Side-chain changes in a minibinder against murein lipoprotein

The target was murein lipoprotein from Gammaproteobacteria: METNRKKEVLMMKKSVIALSMLSLLAAGCTSISKADFDALRSDVAAAKQAAQQANMNAQDAKAMSMRTDEKLNRMFRKAQMK

The starting binder had 86 residues: SPPSLKEILRIIIKQVIIIVDIIYYISDKIIKINKEYNEIAEKLEESGGKDEELKEELKELKEELEEINKMNKKDMKELKELVALL

Predicted complex (target, then binder):
């Protein structure tokens, strides 16, 4: 159940990435207005900020897993349970 | 016709937002699995380490946690690579 959702999400990611790579290869020289450029700069900054927050959340989740493994290893070893 | 630089950057921005959503979902799952893992480990310790049903449940949760942490790591790497294009 969870595995199917992960696969569906992964397939969506691969499709979007493949389309983006194809678009980059086809990119031409096109001028951009100042207004469009400024709006795009704002959108880029917002995306970078959202990415930074997501990365911190993911790092916190990773750290929790590491602390859990370390704690459980000490718990069983200290009690000489092996 | 080929897409402009503006269109390419908008596609990359959309990809960043999609993977941001995925990371929050995965992070939440990791937190919940860690809590359940700790609870089952405590129950096993209380049984003197001998409850076979709890051992099997703990093994299953550990395997799930390893798999989802692997996904988390991959997603963080992909996010970093996408942001570098911006």
């Amino acid at each position: 159940m969870e595995t199917n959702r992960k696969k569906e999400v992964l397939m969506m990611k691969k499709s979007v990435i493949a389309l983006s790579m194809l678009s980059l290869l086809a990119a031409g020289c096109t001028s951009i207005s100042k207004a469009d450029f400024d709006a795009l700069r704002s959108d880029v900054a917002a995306a970078k900020q959202a990415a930074q927050q997501a990365n911190m959340n993911a790092q916190d989740a990773k750290a929790m897993s590491m602390r859990t493994d370390e704690k459980l290893n000490r718990m069983f070893r200290k009690a000489q349970m092996k | 016709s080929p897409p402009s630089l503006k269109e390419i950057l908008r596609i990359i921005i959309k990809q960043v937002i999609i993977i941001v959503d995925i990371i929050y979902y995965i992070s939440d799952k990791i937190i919940k699995i860690n809590k359940e893992y700790n609870e089952i480990a405590e129950k096993l310790e209380e049984s003197g380490g001998k409850d076979e049903e709890l051992k099997e449940e703990l093994k299953e949760l550990k395997e799930e946690l390893e798999e989802i942490n692997k996904m988390n790591k991959k997603d963080m790497k992909e996010l970093k690579e996408l942001v570098a294009l911006l």

All structures and binding outcomes described here were computed, and none has been measured.

The first variant combined I17F in the binder's first helix with I68L in its second. Neither isoleucine had a steady contact with the target. Predicted affinity rose, and the variant replaced the starting design as the reference, the best design so far and the basis for the next changes. F17 lay against target A46, A47 and A50, while L68 made no lasting contact. Alanines leave room for a large ring, so F17 was the likelier contributor, but the pose shifted and neither change was tested alone.

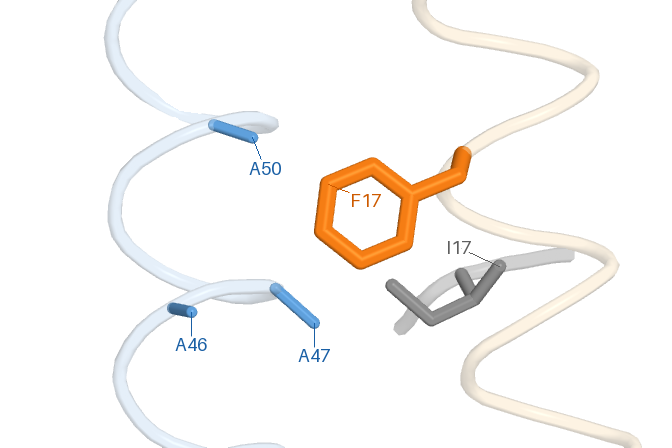
I17F is shown beside target A46, A47 and A50, with the old side chain gray, the new one orange and target residues blue. In every panel, a dashed line is a polar contact in that particular model; the text counts only contacts that most of the models share.

Y24I replaced a first-helix tyrosine that rested on target A54 and N57. Binding was predicted to be on par with the reference, which was retained. In a shifted pose, I24 touched only A54, while binder S27 took up contact with target N57, perhaps offsetting the loss.

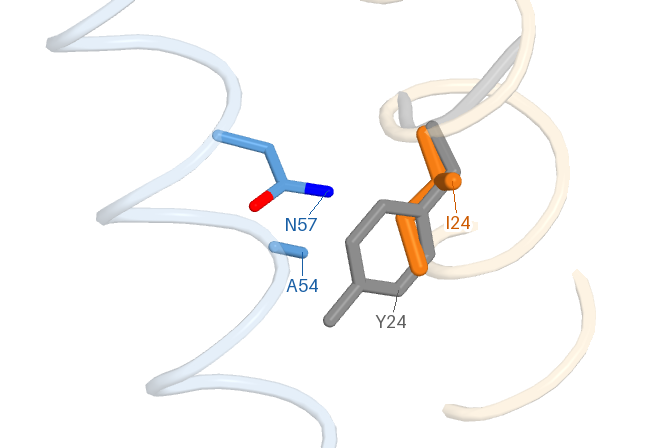
Y24I is shown with target A54 and N57.

N34E, farther along that helix, replaced an asparagine that touched target M64 and hydrogen-bonded to target T68. With this change, the complex was expected to be less stable, so N34 stayed. The pose shifted, and the glutamate touched both residues without making the hydrogen bond. A longer, charged side chain probably suited this site less well than a neutral amide.

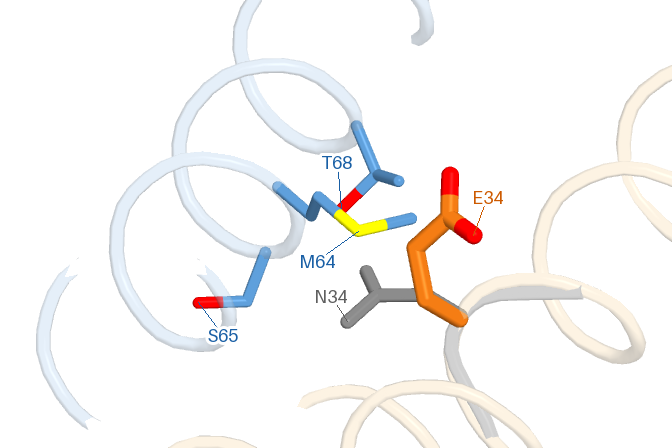
N34E is shown with target M64, S65 and T68.

Y24N put a small amide in place of the tyrosine lying against target A54 and N57. In the modelled complex, this variant bound more favorably and became the reference. N24 kept the A54 contact and hydrogen-bonded to N57. Amides can both donate and accept hydrogen bonds, which may explain why asparagine gained where isoleucine had not. New contacts elsewhere, including binder V20 with target A51, may also have contributed.

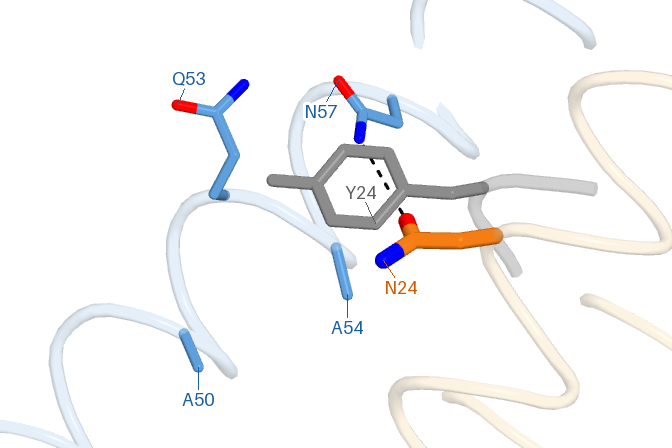
Y24N is shown with target A50, Q53, A54 and N57.

L44I altered a first-helix leucine that only grazed target M75. The change seemed to do little for predicted binding and was not kept. I44 had no steady target contact, and a salt bridge from binder E45 to target K78 disappeared, suggesting that neither interaction mattered much.

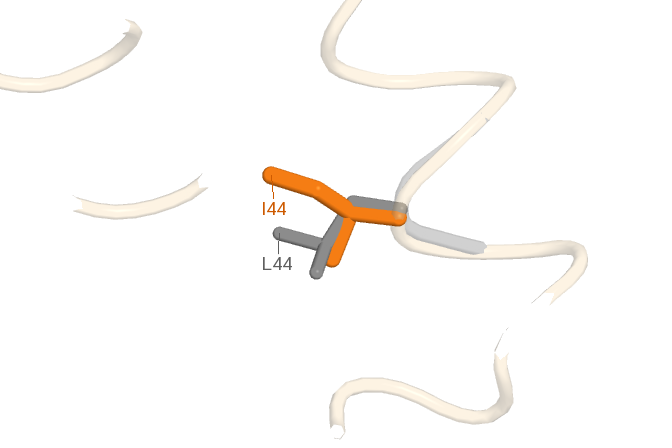
L44I is shown with no target residue near enough to draw.

I13R and F17I were made together in the first helix, where I13 nestled against target D43, V44 and A47, and F17 covered target A47 and A50. Predicted affinity fell sharply, and the reference stood. The binder took a different pose, with R13 touching target L40 and forming a salt bridge to D43, and I17 making no steady contact. The new charge pair apparently could not replace the lost nonpolar packing, although the cost could not be divided between the changes.

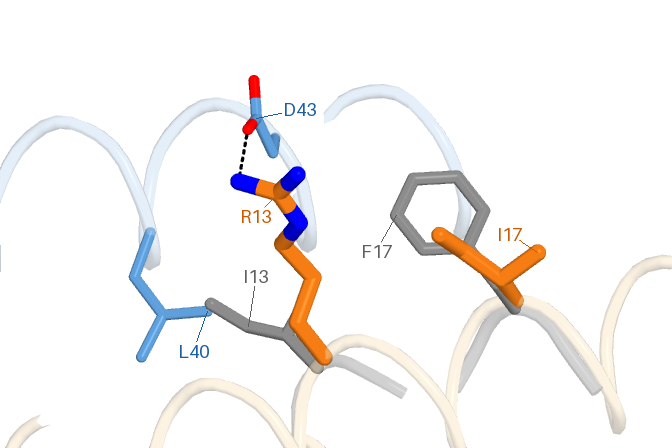
I13R and F17I are shown with target L40 and D43.

E42G removed a first-helix side chain that formed a salt bridge with target K71. The binder was predicted to hold about as tightly as the reference, and E42 remained. The glycine made no lasting contact. Salt bridges at the edge of an interface compete with water, which may be why this one appeared dispensable.

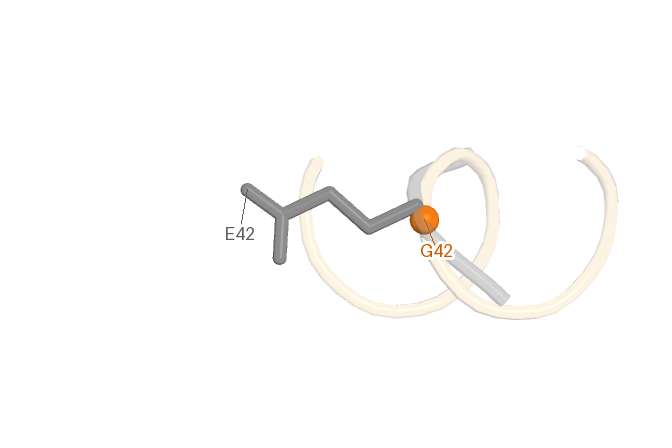
E42G is shown without target residues, none being close enough.

V20S placed a small polar residue where a first-helix valine met target A50, A51 and A54. With serine there, the complex was expected to be about as stable as before, so the reference was unchanged. S20 only brushed those alanines in a shifted pose. The contacts did not explain why the looser packing was tolerated.

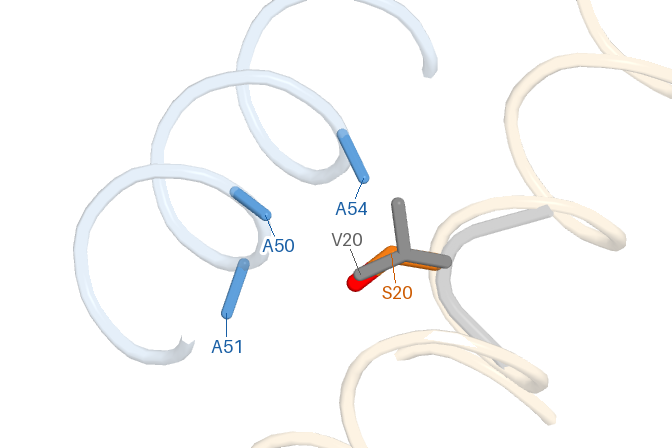
V20S is shown with target A50, A51 and A54.

S27D and N34K were paired in the first helix. S27 had touched target N57, while N34 sat against target M64 and S65 and hydrogen-bonded to S65 and T68. In the model, this variant bound far less favorably and was set aside. D27 and K34 formed hydrogen bonds to the target backbone at A58 and R67, respectively, but the bonds of N34 were gone, as was the one from binder N24 to target N57. Disturbing both polar sites probably accounted for the large drop, though neither change was isolated.

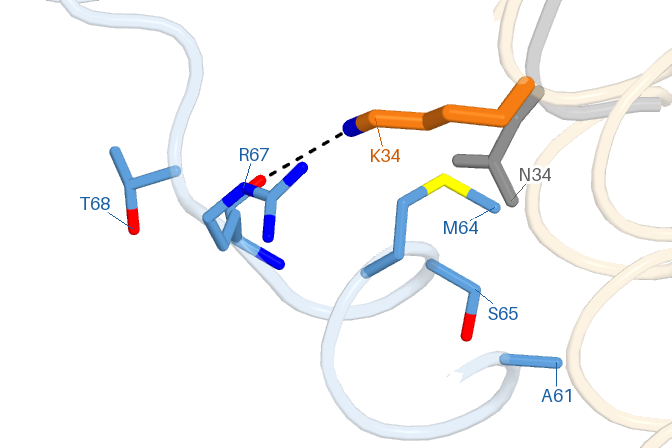
N34K is shown with target A61, M64, S65, R67 and T68.

Y37I exchanged a first-helix tyrosine lying against target T68 and L72 for a smaller, branched residue. The change seemed to help predicted binding and was carried into a new reference. I37 kept the same partners, and binder L65 gained contact with target S65, while binder E42 and E45 lost their salt bridges. A compact nonpolar side chain may have let the helices settle together better.

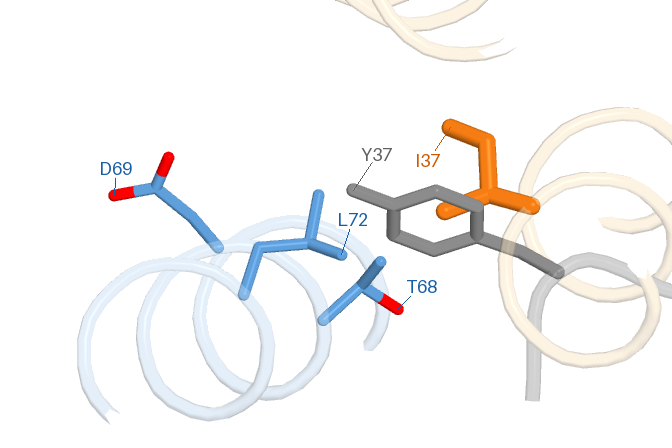
Y37I is shown with target T68, D69 and L72.

E45K reversed the charge of a first-helix residue that leaned on target M75. Predicted affinity was essentially flat, and the change was dropped. In a shifted pose, K45 reached both target M75 and F76. These contacts probably relied on the hydrocarbon part of the side chain, which glutamate and lysine both offer.

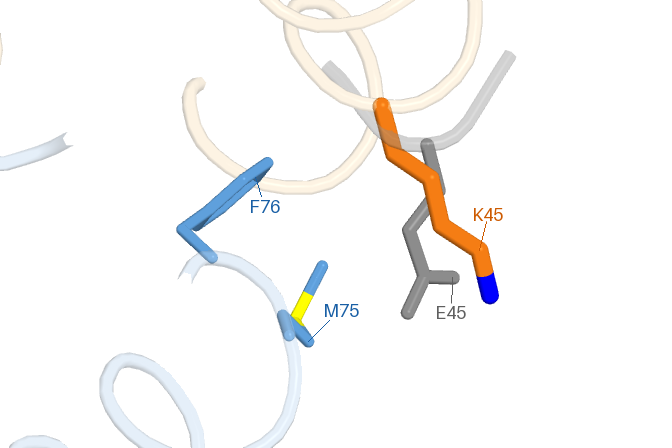
E45K is shown with target M75 and F76.

L9K and N69T altered both helices: L9 in the first touched target L40, and N69 in the second hydrogen-bonded to target S65. Binding was predicted to be looser than in the reference, and neither change was kept. K9 still met L40, but T69 only skimmed S65. Either the charge beside a leucine or the lost hydrogen bond could have been responsible.

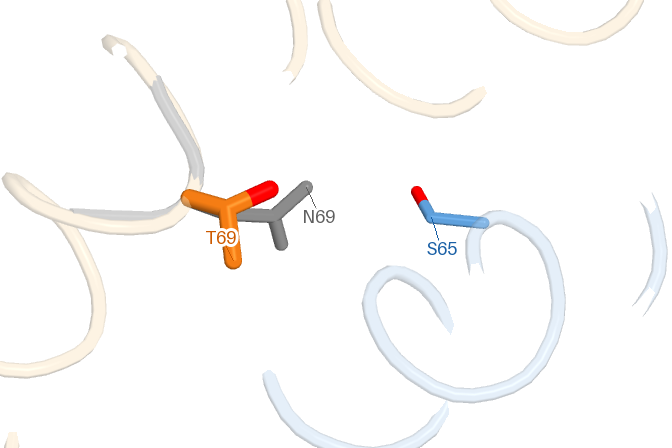
N69T is shown with target S65.

I8Y and S27N enlarged two first-helix residues, I8 against target S20 and S23, and S27 against target N57. With both in place, the complex was expected to be less stable, so the reference held. Y8 moved to target L24, and N27 touched target N57 and A58. Binder N24 lost its hydrogen bond to N57, as it had in the variant containing S27D. A larger residue at position 27 may have disturbed its neighbor, though I8Y could also have carried the cost.

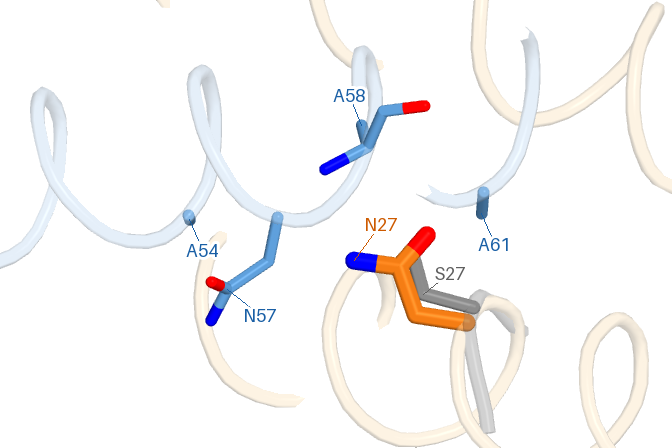
S27N is shown with target A54, N57, A58 and A61.

L58V shortened a second-helix leucine in contact with target L72. The modelled variant bound about as favorably as the reference and was not adopted. V58 still reached L72, suggesting that either nonpolar residue could serve.

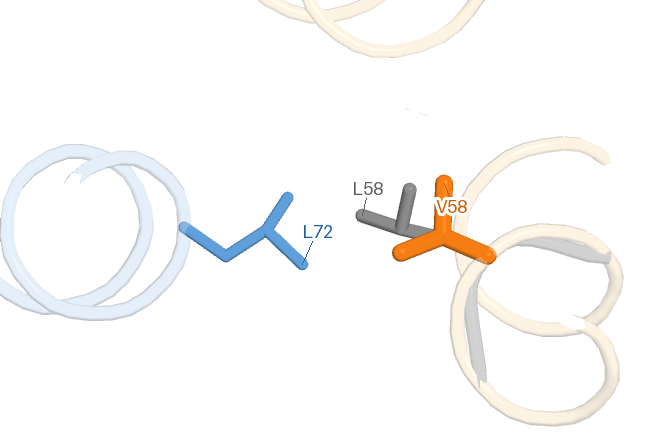
L58V is shown with target L72.

N34S shortened the first-helix asparagine that touched target M64 and S65 and hydrogen-bonded to S65 and T68. The change seemed to hurt predicted binding and was rejected. S34 retained only the M64 contact, and binder N38 lost its hydrogen bond to target K71. Serine was probably too short, whereas glutamate and lysine were longer and charged, and none reproduced the bonds of asparagine.

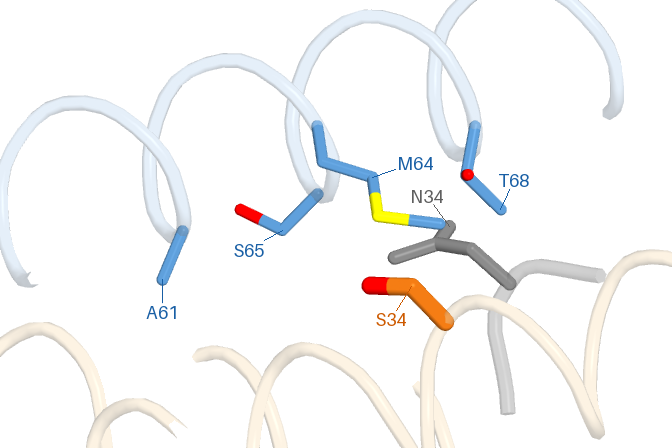
N34S is shown with target A61, M64, S65 and T68.

I13N put a polar residue of similar size where the first helix met target D43, V44 and A47. Predicted affinity went down, and I13 was retained. N13 hydrogen-bonded to the backbone of D43 but gave up the packing. As in the variant containing I13R, a polar interaction appeared to be a poor exchange for covering V44 and A47.

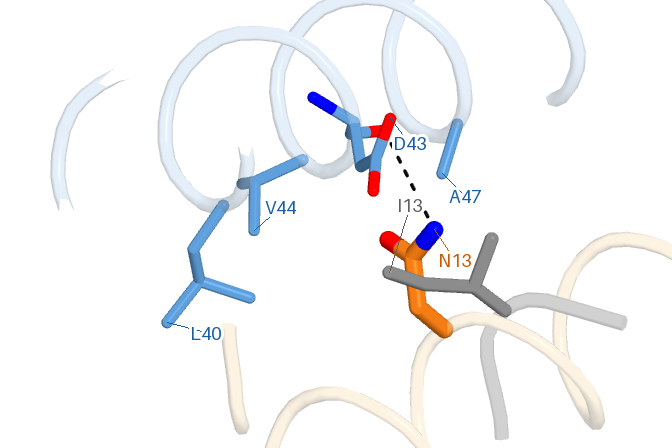
I13N is shown with target L40, D43, V44 and A47.

L5F enlarged a leucine at the start of the first helix that lightly touched target L24 and A27. Binding was predicted to be much like that of the reference, which stayed. F5 found no steady contact, so this position probably contributed little.

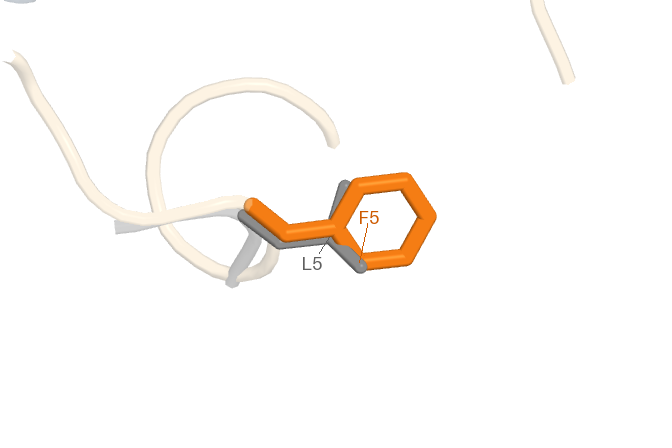
L5F is shown with no target residue in drawing range.

The best design overall carried I17F, Y24N, Y37I and I68L. It was predicted to bind far better than the start, and its interface was modelled with confidence.

Its sequence was: SPPSLKEILRIIIKQVFIIVDIINYISDKIIKINKEINEIAEKLEESGGKDEELKEELKELKEELEELNKMNKKDMKELKELVALL

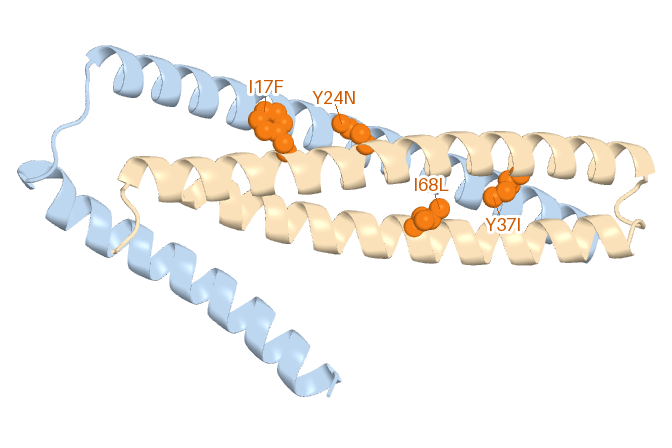
The whole final complex is shown with the target pale blue, the binder pale orange and the side chains that differ from the start as orange spheres.

The predictions favored a binder whose first helix laid nonpolar side chains along the helical target: isoleucine at 13 against target V44 and A47, probably phenylalanine at 17 over target A46, A47 and A50, and isoleucine rather than tyrosine at 37 against target T68 and L72. Between these patches they favored neutral amides, with binder N24 bonding to target N57 and binder N34 to target S65 and T68. Support for keeping binder I8, L9, S27 and N69 came only from paired changes. Binder positions 5, 20, 42, 44, 45 and 58 tolerated the substitutions tried. The predictions disfavored polar residues at binder position 13, each tested replacement of N34, and the combinations that enlarged S27, even when they brought a new salt bridge or backbone hydrogen bond.